The binder covered a mostly helical face of the target, a PTS EIIB type-2 domain-containing protein from Thermoprotei. Methionine, phenylalanine and leucine side chains formed a greasy patch there, bordered by small polar residues, a lysine, a glutamate and two arginines. All structures and binding effects described here were computed, so however believable they seem, they remain unmeasured predictions.

The target sequence was: MKKPLKIVAVCGMGMGTVFLIKSNVERVLSELKVPAEVIATNISSLSTGPDVDIIVASVDFEQQLKGRGTRVVLLKNILDREELKQKLMPILKELGYLS

The starting binder, an 88-residue miniprotein, was: SPSEDLEELIKDTMINIIAYLLGDESKESFDYFKKKDLKTIIDYFRILAKSDKKKQLKSMLSDKQLKKFFKNNLPDVAKLIDEIMNSN

Structure prediction before any mutation:
Amino acid sequence: MKKPLKIVAVCGMGMGTVFLIKSNVERVLSELKVPAEVIATNISSLSTGPDVDIIVASVDFEQQLKGRGTRVVLLKNILDREELKQKLMPILKELGYLS
Amino acid sequence: SPSEDLEELIKDTMINIIAYLLGDESKESFDYFKKKDLKTIIDYFRILAKSDKKKQLKSMLSDKQLKKFFKNNLPDVAKLIDEIMNSN
């Protein structure tokens, strides 16, 4: 089994809306059968270390996430499962978790 | 169906909030709660709202986007959110 990806869901408004993002990411990754650990955090607590594979956030946080060297998925609609899936799939293929 | 997909997202989000507040976000914990029906998950929120986690839960539910999501899709969850936010 491949090493689980470490994915961080982030929102800058504390620990509310970020759980919507986390849950949607978990559902898409389960559908795609990709092993991952999805951690919900706020922007002030966001780790920028090399142990984070993907950051998932609303487009509202684009500037705060720019230039981090970690792959970032920016969502126009955090409830849109299909948008999330379509933006995740190329990254998952590039990382070798999806054919 | 889209409404079933939305109900599952609501339930999963509620489960992840419960797990966060209880300090156990393991897959085993999630799978345990996932087997329960939505009515049971609503009851867990009520228990947390009467516990030492009340203040933290209310703070999380005061997030406007999360609150709107919970209030706009399932009447039983909408009623629950109102009960929790008005309980002081």

The binder's first helix lay along the target from Met15 to Arg27, while its fourth and fifth helices and the loop between them met target Met15 to Leu20, Ile78 and Leu79. This design served as the current lead until a mutant outranked it.

The first mutant was p.Glu8Gln + p.Leu9Arg + p.Asp12His + p.Leu66Met. Leu9 had rested on target Ser23, Asn24 and Arg27, and Leu66 on target Gly16 and Leu20, while Glu8 and Asp12 grazed target Arg27. It was far inferior by the score, and no reliable pose emerged. Removing two acids and adding an arginine beside target Arg27 plausibly created repulsion, though no single mutation could be blamed.

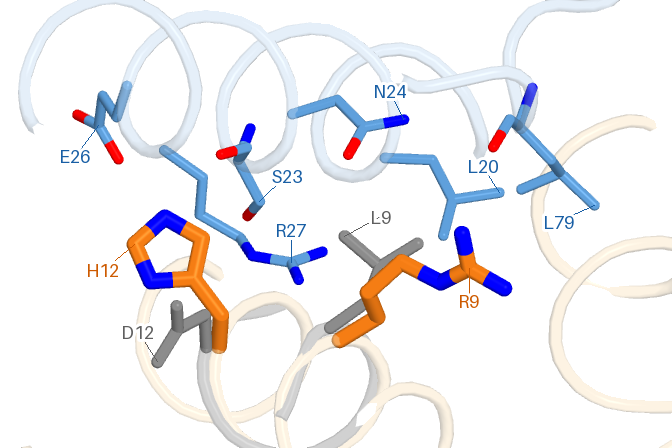
Close-up of p.Leu9Arg + p.Asp12His overlaid on the earlier pose near target Ser23, Asn24 and Arg27, with old side chains gray, new ones orange and target residues blue. In every panel, a dashed line is a polar contact in that particular model; the text follows the consensus of the predictions, so the two can differ.

Next came p.Asp5Lys + p.Ile17Gly + p.Glu25Ile + p.Leu66Ile. Asp5 had formed salt bridges with target Arg27 and Arg81, Ile17 had leaned on target Phe19, Glu25 had brushed target Phe19 and Lys22, and Leu66 had covered target Gly16 and Leu20. The score put this mutant far below the current lead, with its placement uncertain. Lysine facing two arginines was one likely liability; glycine, which removes packing and loosens helices, was another.

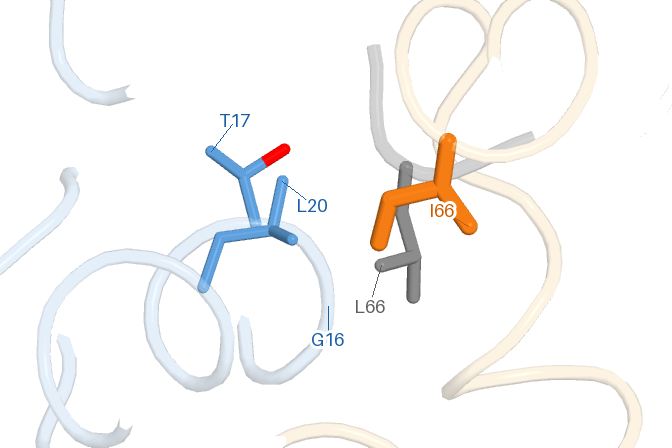
The p.Leu66Ile mutation, overlaid on the earlier pose, with target Gly16, Thr17 and Leu20.

The mutation p.Ile17Tyr changed only the isoleucine lying against target Phe19. It proved far inferior by the score, and the complex could not be modelled with confidence. Aromatic rings can pack well together, but this space was probably too tight for tyrosine.

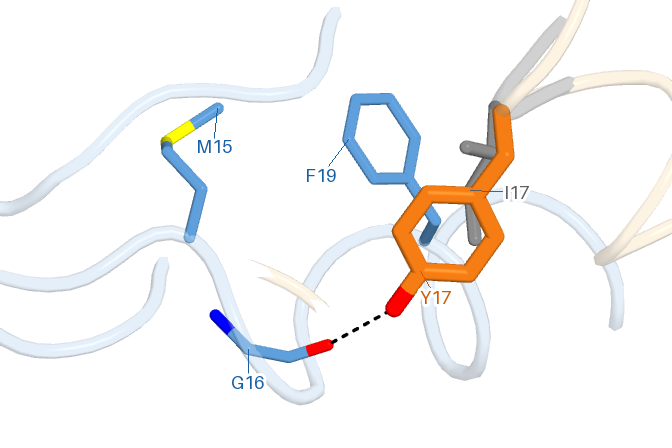
The p.Ile17Tyr site with target Met15, Gly16 and Phe19.

In p.Met60Ile + p.Gln65Leu, the old methionine had touched target Met15 and Phe19, and the glutamine target Thr17 and Ile78. This mutant was superior by the score and became the current lead. Both new residues kept the same partners, and binder Glu25 gained a salt bridge to target Lys22. A less flexible side chain at 60 or a greasier one at 65 may have helped, but the pair did not reveal which.

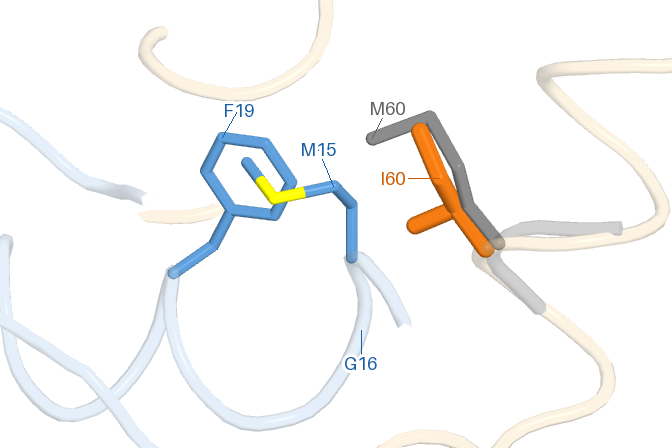
The p.Met60Ile mutation beside target Met15, Gly16 and Phe19.

The pair p.Leu9Ala + p.Glu25Leu replaced the leucine on target Ser23, Asn24 and Arg27 and the glutamate now paired with target Lys22. By the score it was far inferior, and it had no dependable pose. Alanine would fill less space and leucine could not form the salt bridge, so either loss might have been responsible.

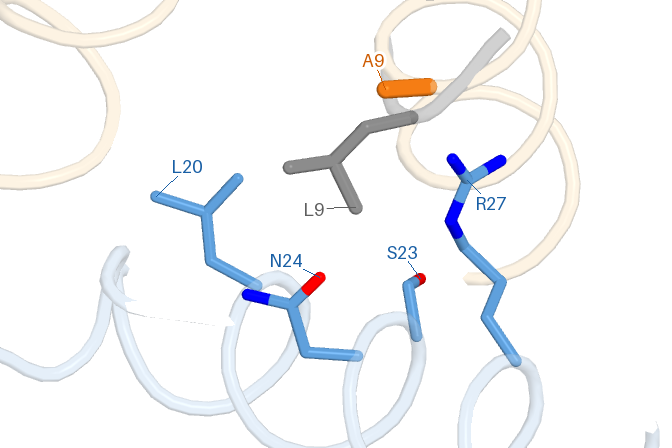
An overlay of p.Leu9Ala on the earlier pose, near target Ser23, Asn24 and Arg27.

With p.Glu8Tyr, a glutamate that only skimmed target Arg27 became aromatic. The result was far inferior by the score, with no convincing placement. So faint a contact did not explain so large a drop, although negative charge near the target's arginines may have mattered at longer range.

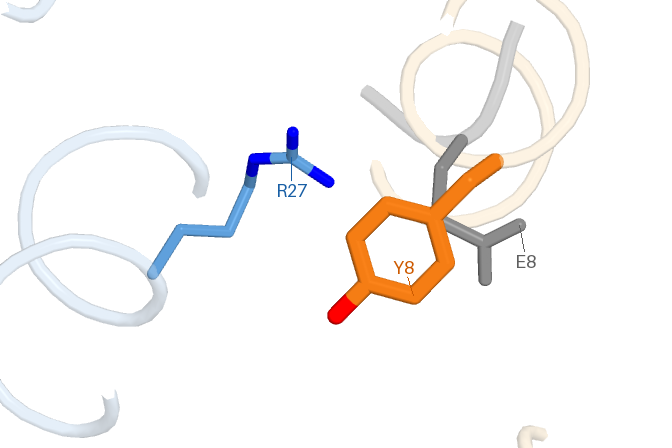
The p.Glu8Tyr mutation on the earlier pose, with target Arg27.

The mutant p.Asp12Gln + p.Thr13Tyr altered two neighbors. In the current lead, Asp12 formed a salt bridge with target Arg27, while Thr13 sat against target Phe19 and Leu20 and hydrogen-bonded to Ser23. The score ranked it far inferior, and its pose was unresolved. Tyrosine probably overfilled the threonine's niche, though the lost charge could also have contributed.

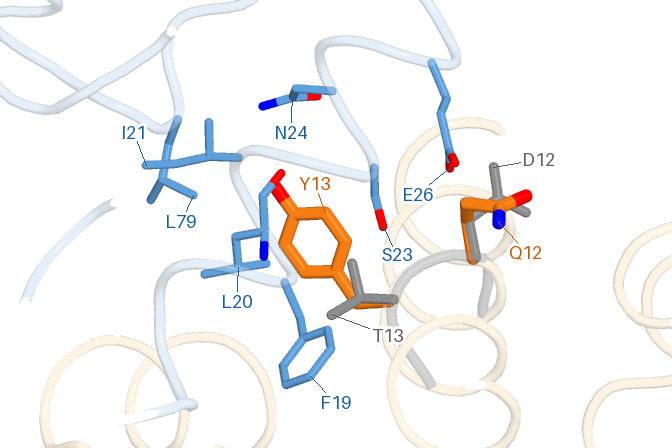
An overlay of p.Asp12Gln + p.Thr13Tyr on the earlier pose, near target Phe19, Leu20 and Ser23.

In p.Tyr20Val + p.Lys64Pro + p.Leu65Ile + p.Asn88Gln, Tyr20 had spanned target Met15 and Phe19, and Leu65 target Thr17 and Ile78; the other two had no lasting target contact. This mutant was inferior by the score. Val20 reached only Phe19 and Ile65 only Thr17. Binder Asp63 gained a hydrogen bond to the target Gly16 backbone, while Thr13 lost its backbone bond to target Ser23. Thinner hydrophobic coverage was a possible cause, as was proline's effect on the fifth helix.

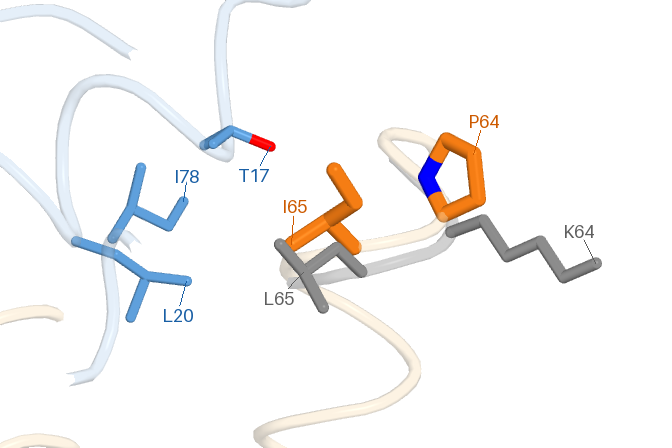
The p.Lys64Pro + p.Leu65Ile mutations with target Thr17, Leu20 and Ile78.

Then came p.Glu8Ile + p.Asn16Leu + p.Ile17Glu + p.Leu66Tyr. Asn16 had lain against target Lys22 and hydrogen-bonded to Ser23 and Glu26. Glu8 had grazed target Arg27, Ile17 had met target Phe19, and Leu66 target Gly16 and Leu20. Far inferior by the score, the mutant yielded no trustworthy pose. It put grease at a polar site and charge at a greasy one, either of which could have been costly.

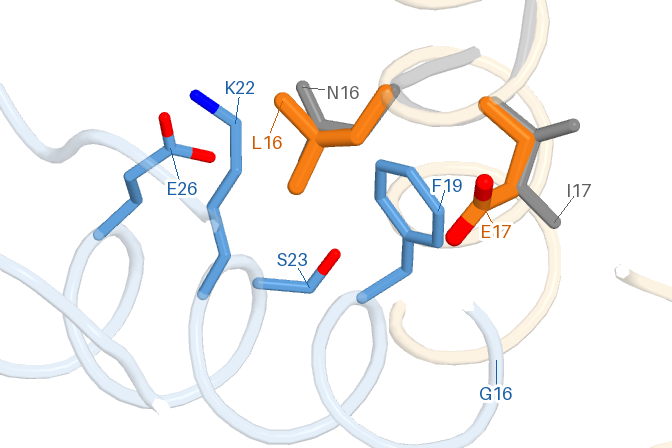
An overlay of p.Asn16Leu + p.Ile17Glu on the earlier pose, with target Phe19, Lys22, Ser23 and Glu26.

The mutation p.Asp5Glu lengthened an acid that, in the current lead, had a backbone hydrogen bond with target Arg27. The score was essentially unchanged, and the mutation was not kept. Glu5 barely reached Arg27, binder Leu9 lost its contact with that arginine, and binder Lys34 brought a like charge near it. Preserving the negative charge may have mattered more than the exact geometry.

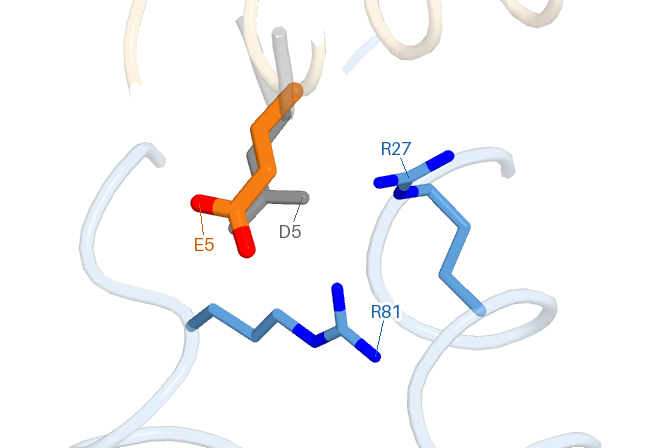
The p.Asp5Glu site with target Arg27 and Arg81.

The mutation p.Ala19Asn fell on a first-helix residue with no persistent target contact. It came out superior by the score and was carried forward in the current lead. Asn19 made no persistent contact either, so the interface did not explain the gain; an effect within the binder was possible.

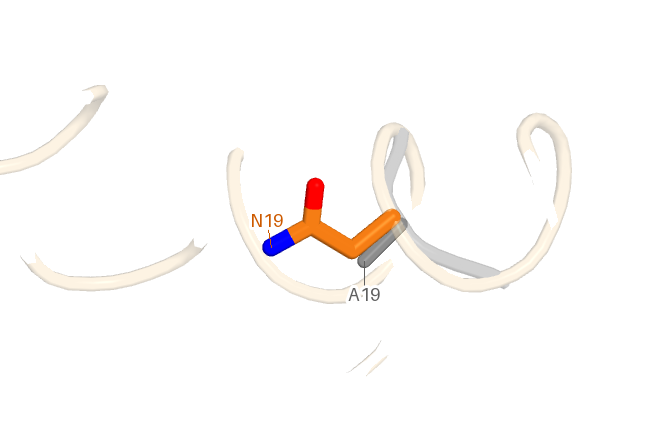
The p.Ala19Asn site, with no target residue near enough to be drawn.

With p.Leu65Gln, the leucine on target Thr17 and Ile78 reverted to the starting residue. The score was about level, and the current lead kept its leucine. Gln65 touched only Thr17. This suggested that position 65 need not be hydrophobic, and that Ile60 had been the more useful half of the earlier pair.

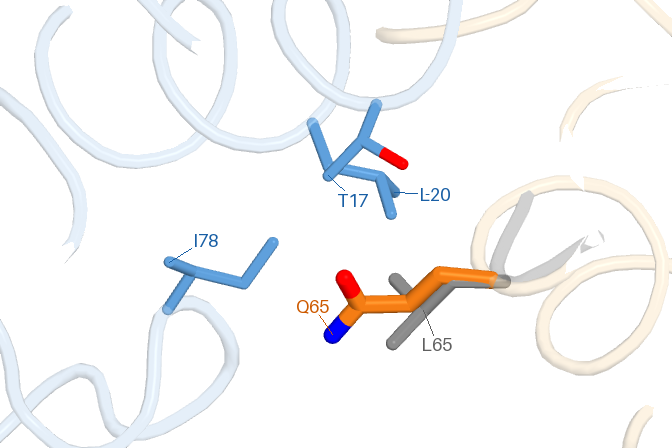
The p.Leu65Gln mutation beside target Thr17, Leu20 and Ile78.

The mutant p.Asp63Asn + p.Leu66Ile made two conservative swaps. Asp63 had nestled against target Gly16 and Thr17, hydrogen-bonding to the threonine and its backbone, and Leu66 had covered target Gly16 and Leu20. By the score, it was far inferior. Ile66 kept both partners, but Asn63 scarcely touched Thr17, and binder Ile60 lost target Met15. Aspartate is well suited to accepting hydrogen bonds at the start of a helix, where Thr17 sat, making its loss the likelier cause, though this was not isolated.

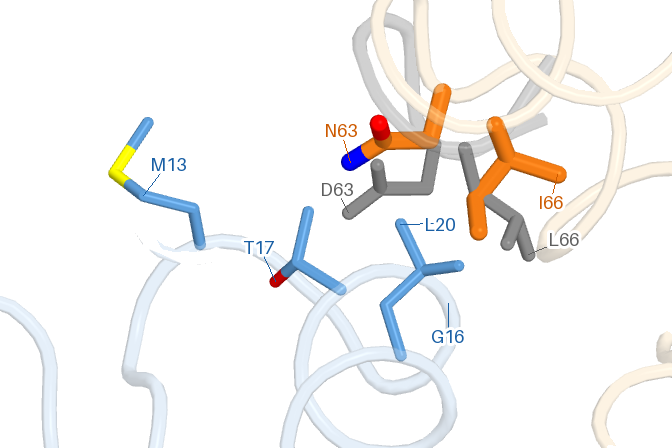
The p.Asp63Asn + p.Leu66Ile mutations with target Met13, Gly16, Thr17 and Leu20.

The mutation p.Asn16Gln added one methylene to the residue that touched target Lys22 and hydrogen-bonded to Ser23 and Glu26. The mutant was far inferior by the score and lacked a credible pose. Since the amide was retained, length was the probable problem: the bonds seemed to need asparagine's shorter reach.

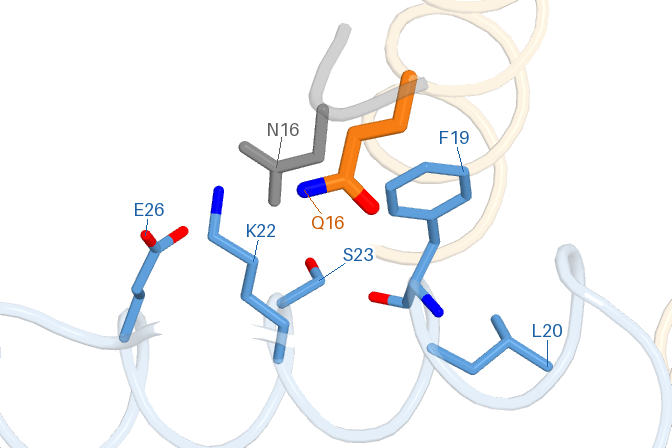
The p.Asn16Gln mutation overlaid on the earlier pose, near target Lys22, Ser23 and Glu26.

In p.Glu25Trp + p.Ile60Leu, the glutamate had paired with target Lys22 and the isoleucine had met target Met15 and Phe19. The score judged it far inferior. Trp25 lay on target Phe19 and Lys22, Leu60 kept both partners, and binder Asp63 gained a hydrogen bond to the target Gly16 backbone. However, the salt bridge was gone and binder Tyr20 lost target Met15. The added packing apparently could not make up for the lost charge pair or the altered fit.

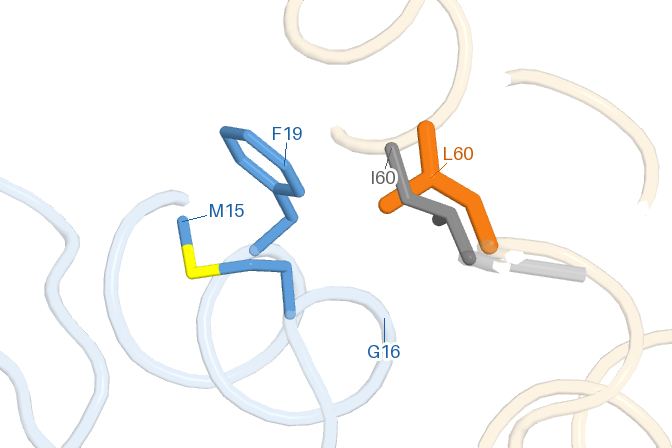
The p.Ile60Leu mutation with target Met15, Gly16 and Phe19.

Another mutant combined p.Tyr20Phe + p.Leu65Gln + p.Phe69Gln + p.Leu74Ser. Tyr20 had contacted target Met15 and Phe19, Leu65 target Thr17 and Ile78, and Phe69 target Leu20 and Leu79; Leu74 had no regular target partner. Superior by the score, it took over as the current lead. Phe20 and Gln69 kept their predecessors' partners, while Gln65 touched only Thr17. Binder Glu8 gained a salt bridge to target Arg81, and Leu9 reached target Leu79. Dropping the hydroxyl may have suited the greasy patch, or losing the ring at 69 may have let the first helix settle closer. Only p.Leu65Gln had been tested alone, with little effect.

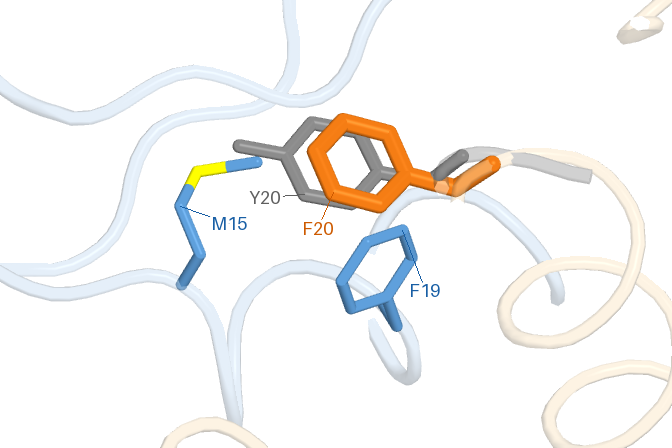
The p.Tyr20Phe mutation beside target Met15 and Phe19.

The mutation p.Ile17Leu exchanged the residue on target Phe19 for its isomer. The two designs were comparable by the score, and isoleucine stayed. Leu17 made the same contact, suggesting that this site wanted a medium-sized aliphatic side chain, whatever its branching.

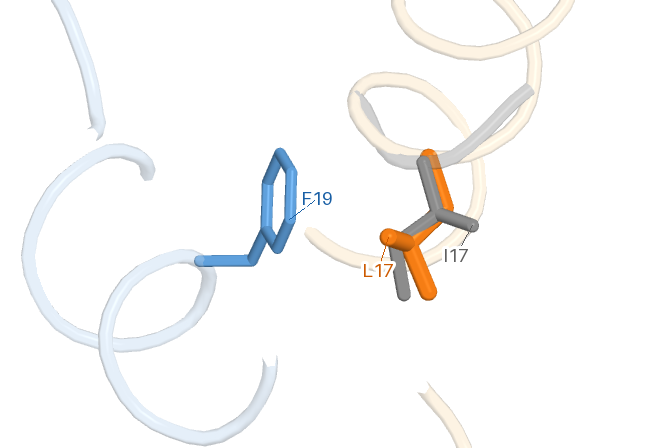
The p.Ile17Leu mutation with target Phe19.

The combination p.Asp5Glu + p.Leu9Ser + p.Asp12Gln + p.Asp63Leu affected both ends of the interface. Asp5 had paired with target Arg27 and Arg81, Leu9 had touched target Ser23, Asn24, Arg27 and Leu79, Asp12 had brushed target Ser23 and Arg27, and Asp63 had hydrogen-bonded to target Thr17. The outcome was far inferior by the score, with no settled pose. Glu5 had been tolerated earlier, so suspicion fell mainly on the lost packing at 9 and hydrogen bonds at 63.

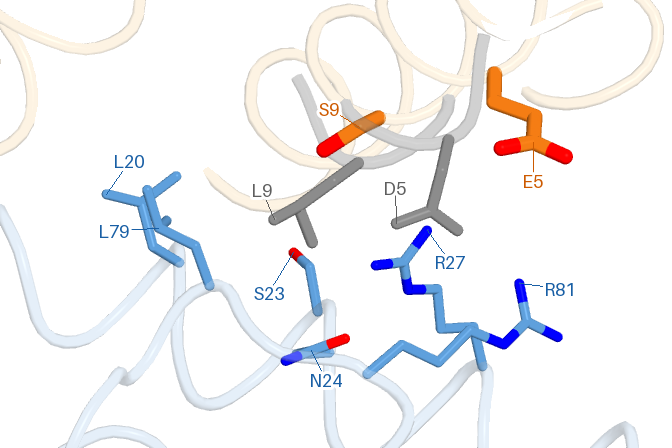
An overlay of p.Asp5Glu + p.Leu9Ser on the earlier pose, near target Asn24, Arg27, Leu79 and Arg81.

In p.Ile10Thr + p.Phe20Tyr, Ile10 had only glanced off target Leu20, whereas Phe20 had lain on target Met15 and Phe19. The score placed this mutant far beneath the current lead, and its binding mode was uncertain. Tyr20 had been compatible with earlier leads, so polar Thr10 may have disturbed the binder's own packing, although the hydroxyl could have fitted worse in this background.

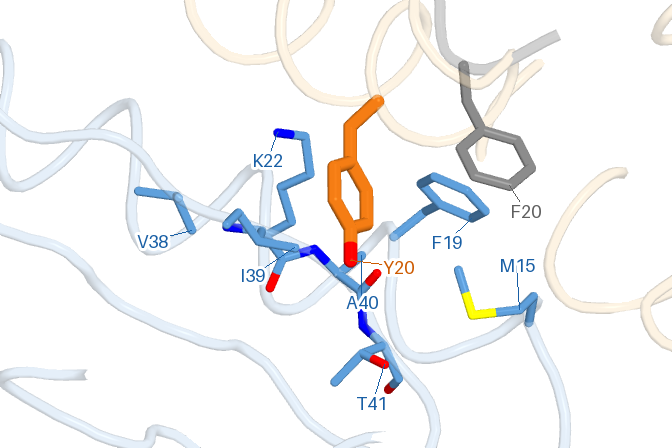
The p.Phe20Tyr mutation overlaid on the earlier pose, with target Met15, Phe19 and Lys22.

The best design overall differed from the start by p.Ala19Asn + p.Tyr20Phe + p.Met60Ile + p.Phe69Gln + p.Leu74Ser, with Gln65 restored. It was far superior to the start by the score, and its interface was predicted with confidence.

Its sequence was: SPSEDLEELIKDTMINIINFLLGDESKESFDYFKKKDLKTIIDYFRILAKSDKKKQLKSILSDKQLKKQFKNNSPDVAKLIDEIMNSN

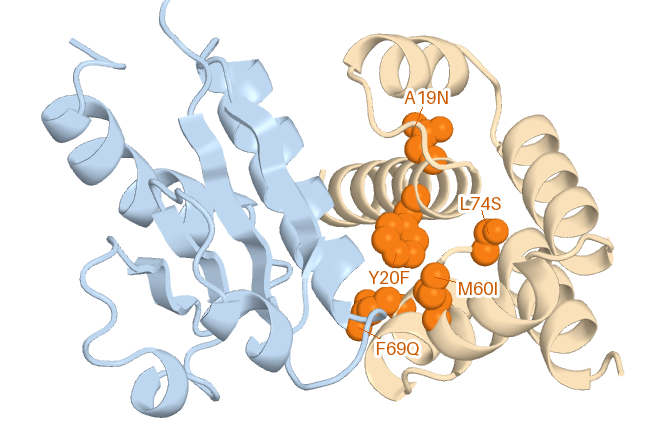
The whole final complex, with the target pale blue, the binder pale orange and side chains that differ from the start as orange spheres.

The predictions favored a snug hydrophobic cover for target Met15 and Phe19, made of binder Phe20, Ile60 and isoleucine or leucine at 17. Leu66 lay over target Gly16 and Leu20, and Leu9 across target Ser23, Asn24, Arg27 and Leu79. Short polar residues supplied the hydrogen bonds: binder Thr13 to target Ser23, Asn16 to target Ser23 and Glu26, and Asp63 to target Thr17. Acids at binder positions 5 and 8 suited target Arg27 and Arg81, as Glu25 suited target Lys22, while glutamine sufficed at 65 and 69.

The clearest things to avoid, each tested alone, were tyrosine at 8 or 17 and the longer glutamine at 16. On the weaker evidence of combined mutations, the predictions also disfavored positive charge facing the arginines, a small residue at 9, a bulky one at 13, and giving up the acids at 25 and 63.